The target is a DUF6876 domain-containing protein from Chryseobacterium.

Target sequence: MTKRIKRRNSANELYDNYTFPQKLIQYRNGIHITEGIYDIVHNENFSQIIDIICRHKKNFEVEIWKFSRQHENRFTLMASNTLNIPFLKLENIEADFYFDDLILIKKNRLICLPIEENLY

Starting minibinder sequence: MWRLEIEVEEVGEDRYRFSKRVFTPSGKEVHGKSVDLNVPKEDLPLITRSFRFISRRVHEQAQNYLEAQQ

Predicted structure:
Amino acid sequence: MTKRIKRRNSANELYDNYTFPQKLIQYRNGIHITEGIYDIVHNENFSQIIDIICRHKKNFEVEIWKFSRQHENRFTLMASNTLNIPFLKLENIEADFYFDDLILIKKNRLICLPIEENLY
Amino acid sequence: MWRLEIEVEEVGEDRYRFSKRVFTPSGKEVHGKSVDLNVPKEDLPLITRSFRFISRRVHEQAQNYLEAQQ
Repeated sequence: MTKRIKRRNSANELYDNYTFPQKLIQYRNGIHITEGIYDIVHNENFSQIIDIICRHKKNFEVEIWKFSRQHENRFTLMASNTLNIPFLKLENIEADFYFDDLILIKKNRLICLPIEENLY
Repeated sequence: MWRLEIEVEEVGEDRYRFSKRVFTPSGKEVHGKSVDLNVPKEDLPLITRSFRFISRRVHEQAQNYLEAQQ
């Protein structure tokens, strides 16, 4: 029996706390990540998804990546430009991720949380 | 000594307020954030642990950044 609870929060609600700039962390494929992204990778088992984002070729100068629950442990990863023009949609990604969604920004070879976008 | 204060307060059924404040050794508050989240009681320990981790990171970042400005 699957125990279904109320709609869970966006991870952004918990992680919108990183308001001080720090040295960026080199990750892979010439992409850097912020400490906020680093903490999500380790706290929320998010390395699989960050790896996908890092490996995907650049489509826009600013890319909005949204990871969203479909049902249970299955998720959709969508990417668009700032005008919501999509360039990728991957469905049925199995992940052990507590929150219902997470929005990330990729620009200037950096992946960061929305609250971190203007710190670097 | 820098201080980090963390508070978790029940504000409704399965709804909690997570707050943190960071203070310099002189007692000046340099960071404060509060967020209300929908968390089932059974998940509260997990979310609280994550919030404490995030809060400790932000405390460390604030200290590193602000001391470098001196």

Every structure described here, and every gain, loss or tie, is a computational estimate rather than a measurement.

## Round 1

Do Val35Ile and Glu42Asp improve predicted binding to the target? No, they are roughly neutral, and the starting sequence remains the working design.

On the binder's third strand, Val35 rests against target Glu13, whereas the larger isoleucine meets target Leu14, apparently an even trade. Position 42, in the binder's helix, makes no steady contact with either acidic side chain.

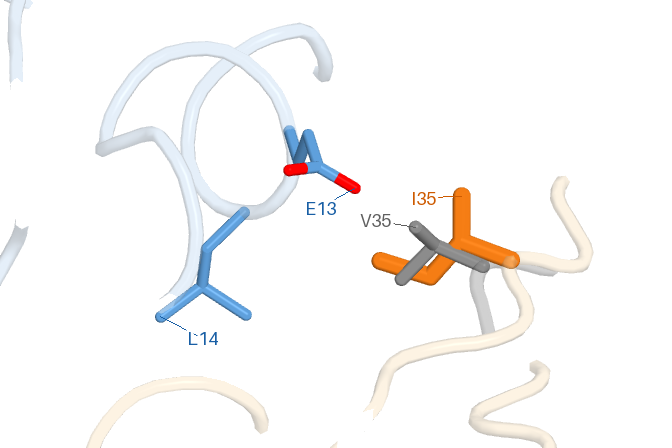
Val35Ile is shown with the old side chain in gray, the new one in orange, and target Glu13 and Leu14 in blue. Each close-up shows one of several predicted models, with close polar atoms joined by dashes; the discussion ignores those that don't recur across predictions.

## Round 2

Would you expect Asn38Ala to destabilise the binder–target complex? No, predicted stability stays about the same, and the replacement is not kept.

Asn38, on the binder's third strand, hydrogen-bonds to target Asn9 through its backbone. Alanine only grazes Asn9, which suggests that this bond contributes little.

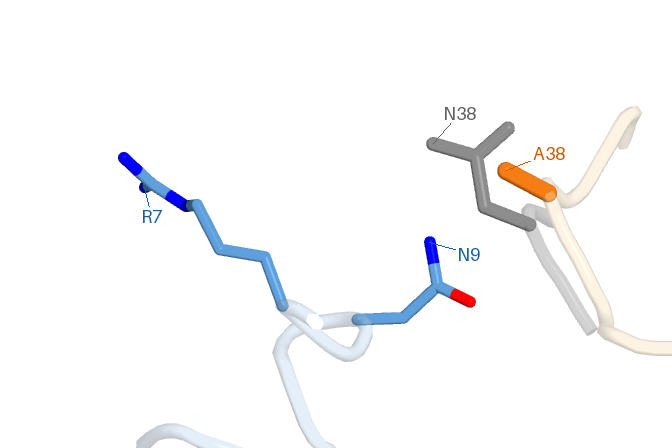
Asn38Ala is shown with target Arg7 and Asn9.

## Round 3

Will Ser50Arg let the binder engage the target more strongly? Yes, stronger engagement is predicted, and Arg50 joins the working design.

The short serine in the binder's helix hardly reaches target Leu14 and Glu44. Arginine lies against target Leu14, Asn43 and Glu44, hydrogen-bonds to the Asn43 backbone and forms a salt bridge with Glu44. Its length and positive charge probably explain the gain: it spans the gap and pairs with an acidic group on the far side.

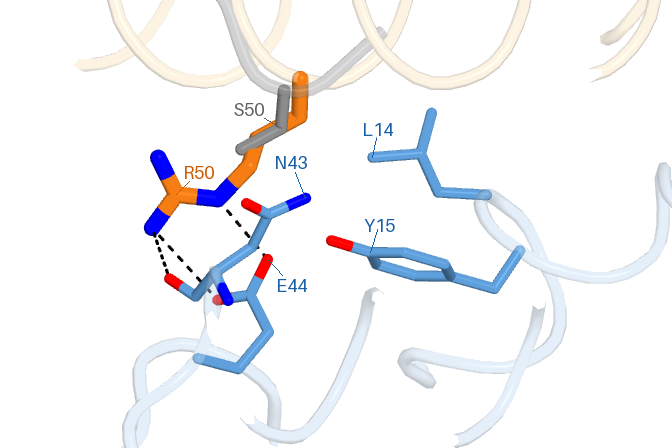
Ser50Arg is shown with target Leu14, Tyr15, Asn43 and Glu44.

## Round 4

Does Val11Ile improve predicted binding? No, it is roughly neutral, and valine stays.

Neither side chain at this position on the binder's first strand makes steady contact with the target, so the extra carbon presumably has no target surface to cover.

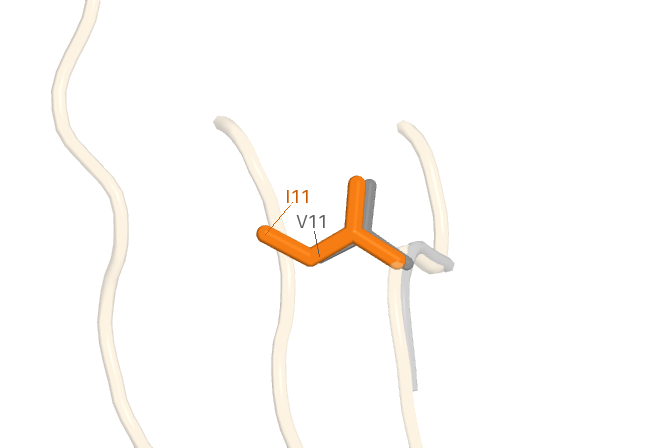
Val11Ile is shown with no target residue close enough to draw.

## Round 5

Would you expect Arg50Ser and Ile54Leu to destabilise the complex? Yes, it is predicted to be far less stable, and neither is kept.

Both sit in the binder's helix. Serine gives up the salt bridge to target Glu44 and the hydrogen bond to the backbone of target Asn43. Ile54 nestles among target Leu14, Tyr15, Asn17 and Tyr18, but leucine, which branches farther from the backbone, retains only Leu14 and Tyr15. Binder Arg57 and Val58 also come away from Tyr18. Lost charge pairing and poorer fit may both contribute, though this round cannot separate them.

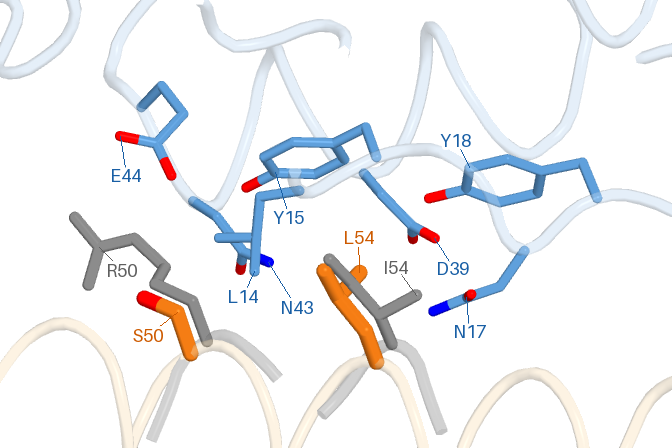
Arg50Ser and Ile54Leu are shown with target residues including Leu14, Tyr18, Asn43 and Glu44.

## Round 6

Will Glu42Asp and Ile47Arg let the binder engage the target more strongly? No, predicted engagement is far weaker, and the working design stands.

In the binder's helix, Ile47 fits against a hydrophobic patch of target Leu14, Tyr98 and Phe99. Arginine keeps only Tyr98 and forms a salt bridge with target Glu44, while binder Asp43 loses its hydrogen bond to Tyr98. Position 42 loses just a glancing contact with target Arg4. Since Glu42Asp is also part of the neutral pair in round 1, a charge on the hydrophobic patch is the likelier cause.

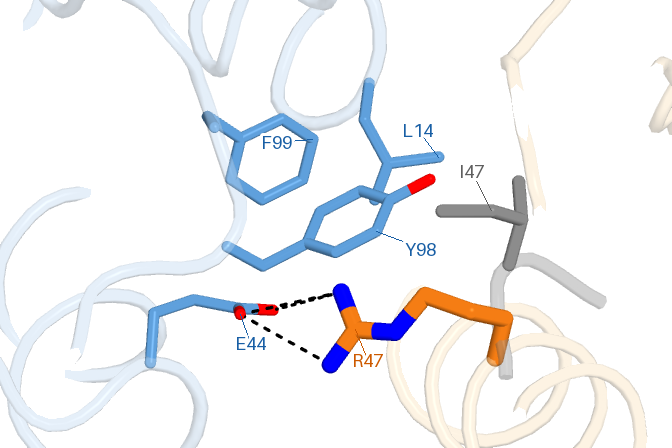
Ile47Arg is shown with target Leu14, Glu44, Tyr98 and Phe99.

## Round 7

Do Lys20Thr and Ala62Phe improve predicted binding? No, they make it much worse, and both are dropped.

Lys20, on the binder's second strand, touches and hydrogen-bonds to target Asn17, which threonine scarcely reaches. In the helix, Phe62 contacts target Phe20 as alanine does, but binder Val58 and Leu66 lose their hold on that ring, and binder Ile54 parts from Asn17. The bulky phenylalanine may prop the helix away from the target, although neither replacement is tested alone.

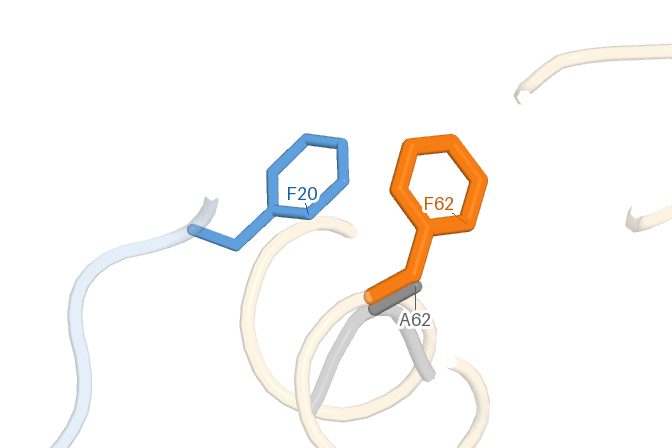
Ala62Phe is shown with target Phe20.

## Round 8

Would you expect Asp14Ile and Pro40Ser to destabilise the complex? No, computed stability is about the same, and neither is adopted.

Both lie in binder loops. Isoleucine removes the salt bridge from Asp14 to target Arg4, and serine loses proline's faint contact with target Arg4 and Tyr98. These contacts seem dispensable, perhaps because salt bridges on loops often compete with water.

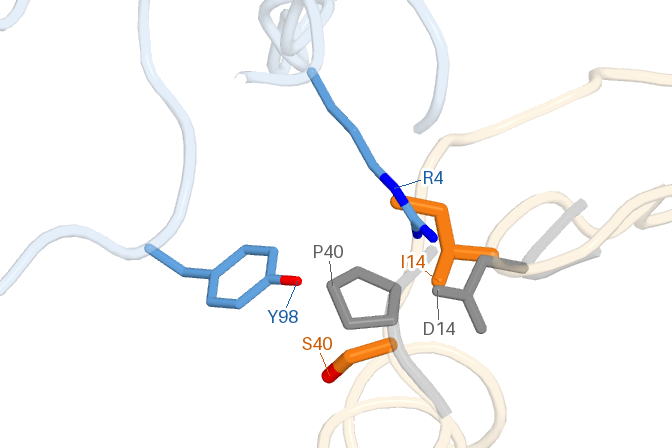
Asp14Ile and Pro40Ser are shown with target Arg4 and Tyr98.

## Round 9

Will Thr48Val let the binder engage the target more strongly? No, it is predicted to engage about as strongly, so threonine stays.

Position 48 is next to Ile47 in the binder's helix, but neither threonine nor valine touches the target steadily. Successive helical residues point in different directions, which may be why exchanging a hydroxyl for a methyl matters little here.

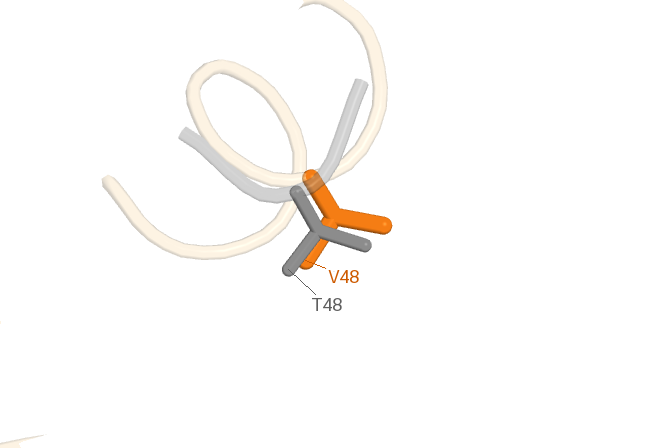
Thr48Val is shown with no target residue near enough to draw.

## Round 10

Does Glu29Gln improve predicted binding? No, it makes little difference and is not kept.

The replacement removes a negative charge from a binder loop while preserving size. Neither residue has a steady partner on the target, which is consistent with the tie.

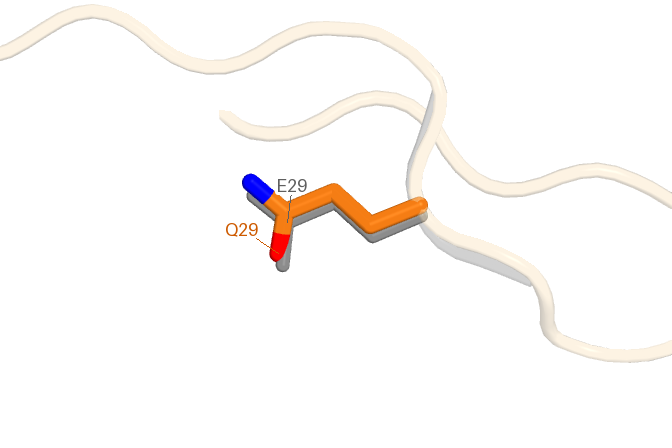
Glu29Gln is shown with no target residue within drawing range.

## Round 11

Would you expect Val58Gln and Tyr65Leu to destabilise the complex? Yes, a large loss of stability is predicted, and both are discarded.

In the binder's helix, Val58 sits against target Asn17, Tyr18 and Phe20, while the longer, polar glutamine keeps only Asn17. Binder Tyr65 covers target Phe20 and Pro21, but leucine reaches only Phe20. Binder His31 and Leu66 also lose contact with Phe20. The hydrophobic cluster around that ring appears to loosen, though each replacement's share is unknown.

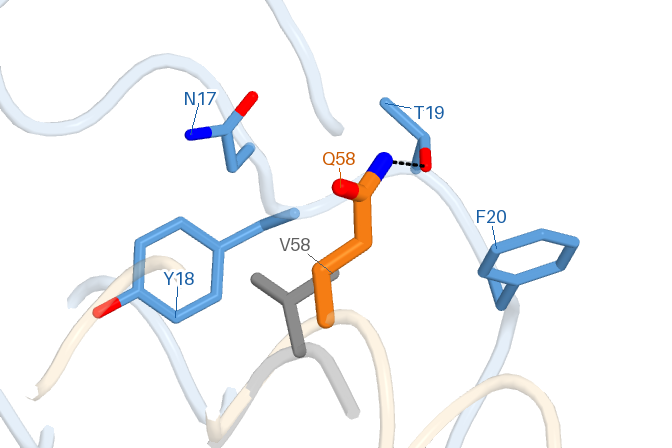
Val58Gln is shown with target Asn17, Tyr18, Thr19 and Phe20.

## Round 12

Will Asp43Tyr and Ile54Phe let the binder engage the target more strongly? No, far less strongly according to the prediction, and the working design is unchanged.

In the binder's helix, Asp43 touches and hydrogen-bonds to target Tyr98, and Ile54 fits among target Leu14, Tyr15, Asn17 and Tyr18. The variant cannot be placed reliably on the target, so its contacts are unknown. Either aromatic ring might be too large for its site.

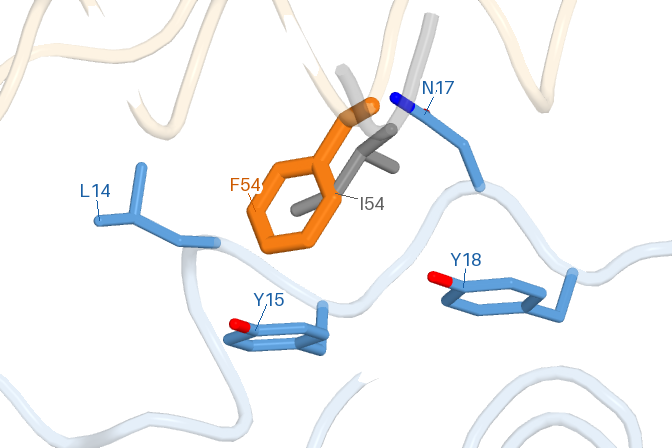
Ile54Phe is shown with target Leu14, Tyr15, Asn17 and Tyr18.

## Round 13

Does Lys33Asn improve predicted binding? No, it is roughly neutral, and lysine stays.

Lys33, on the binder's third strand, hydrogen-bonds to the backbone of target Asp16. The shorter asparagine merely brushes target Asn17, while binder Arg57 settles against target Asp39. The lost bond may be minor, or offset by that adjustment.

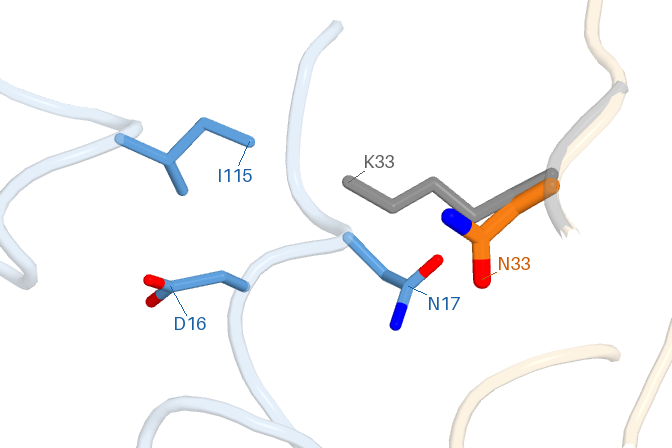
Lys33Asn is shown with target Asp16, Asn17 and Ile115.

## Round 14

Would you expect Ile54Leu alone to destabilise the complex? Yes, predicted stability falls, and isoleucine is retained.

Leucine at this position in the binder's helix still meets target Leu14, Tyr15 and Tyr18, but trades close packing with target Asn17 for a hydrogen bond from its own backbone. Binder Lys20 loses its bond to Asn17, and binder Arg57 leaves Tyr18. New polar links, from binder His31 to target Thr19 and binder Lys33 to target Asp16, do not make up the difference. Leucine and isoleucine are the same size, so shape is the likely issue. The larger loss in round 5 suggests that removing Arg50 adds its own cost.

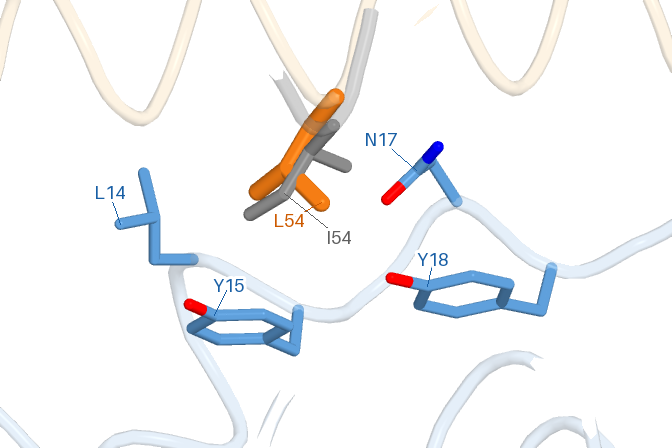
Ile54Leu is shown with target Leu14, Tyr15, Asn17 and Tyr18.

## Round 15

Will Lys20Ser and Ser55Ala let the binder engage the target more strongly? Yes, modelled engagement is stronger, and both enter the working design.

Serine on the binder's second strand gives up lysine's contact with target Asn17. Binder His31 now hydrogen-bonds to that residue's side chain and backbone, and binder Lys33 gains a bond to the backbone of target Glu13. A small residue at position 20 may make room for His31. Binder position 55 has no steady target contact before or after, but alanine generally favors a helix and could steady this one. Either replacement, or both, may be responsible.

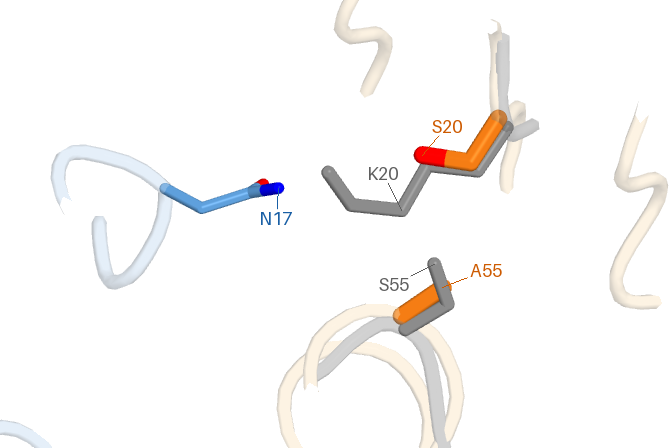
Lys20Ser and Ser55Ala are shown with target Asn17.

## Round 16

Does Phe53Ala improve predicted binding? No, it is roughly neutral, and phenylalanine stays.

Phe53, in the binder's helix, leans on target Asp39 and Asn43, whereas alanine only skims Asn43. Binder Arg57 gains contact with target Tyr18 and Glu35, while binder Leu46 leaves target Tyr98. The ring may gain little from its polar neighbours, or Arg57 may compensate for its removal.

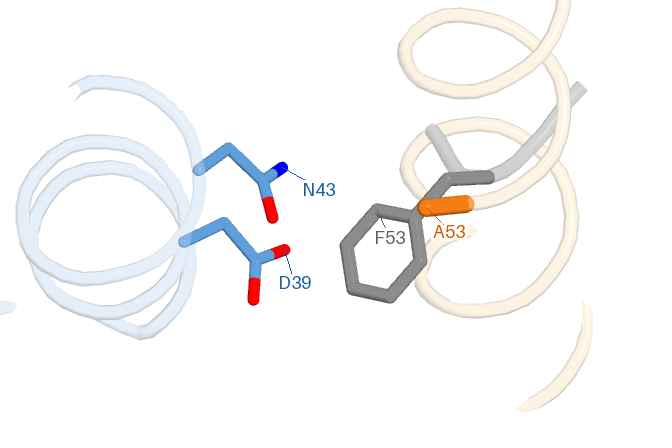
Phe53Ala is shown with target Asp39 and Asn43.

## What the predictions favor

The best design is the one from round 15. It carries Lys20Ser, Ser50Arg and Ser55Ala, and is predicted to bind far better than the start, with a confidently modelled interface.

Final sequence: MWRLEIEVEEVGEDRYRFSSRVFTPSGKEVHGKSVDLNVPKEDLPLITRRFRFIARRVHEQAQNYLEAQQ

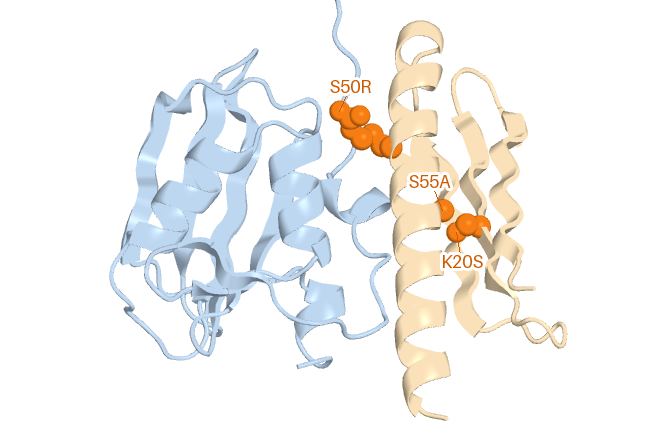
The final complex is shown with the target in pale blue, the binder in pale orange and the side chains that differ from the start as orange spheres.

The predictions favor a binder helix with closely fitted hydrophobic side chains. Ile47 meets target Leu14, Tyr98 and Phe99, and Ile54 meets target Leu14, Tyr15, Asn17 and Tyr18, where even leucine does worse. Binder Val58, a small Ala62, an aromatic Tyr65 and Leu66 gather around target Phe20.

Among polar contacts, the clearest preference is for a long, positive side chain at binder position 50, reaching target Glu44 and the backbone of target Asn43. The best design also links binder Asp43 to target Tyr98, binder Arg57 to target Glu35 and Asp39, and binder His31 to target Asn17, the last appearing when Ser20 and Ala55 are introduced together.

The predictions argue against leucine at binder position 54. With less certainty, because the replacements come in pairs, they also argue against a charge at 47, a polar residue at 58, a smaller one at 65, and aromatic bulk at 43, 54 or 62. The replacements tried at binder positions 11, 14, 29, 33, 35, 38, 40, 48 and 53 make little predicted difference.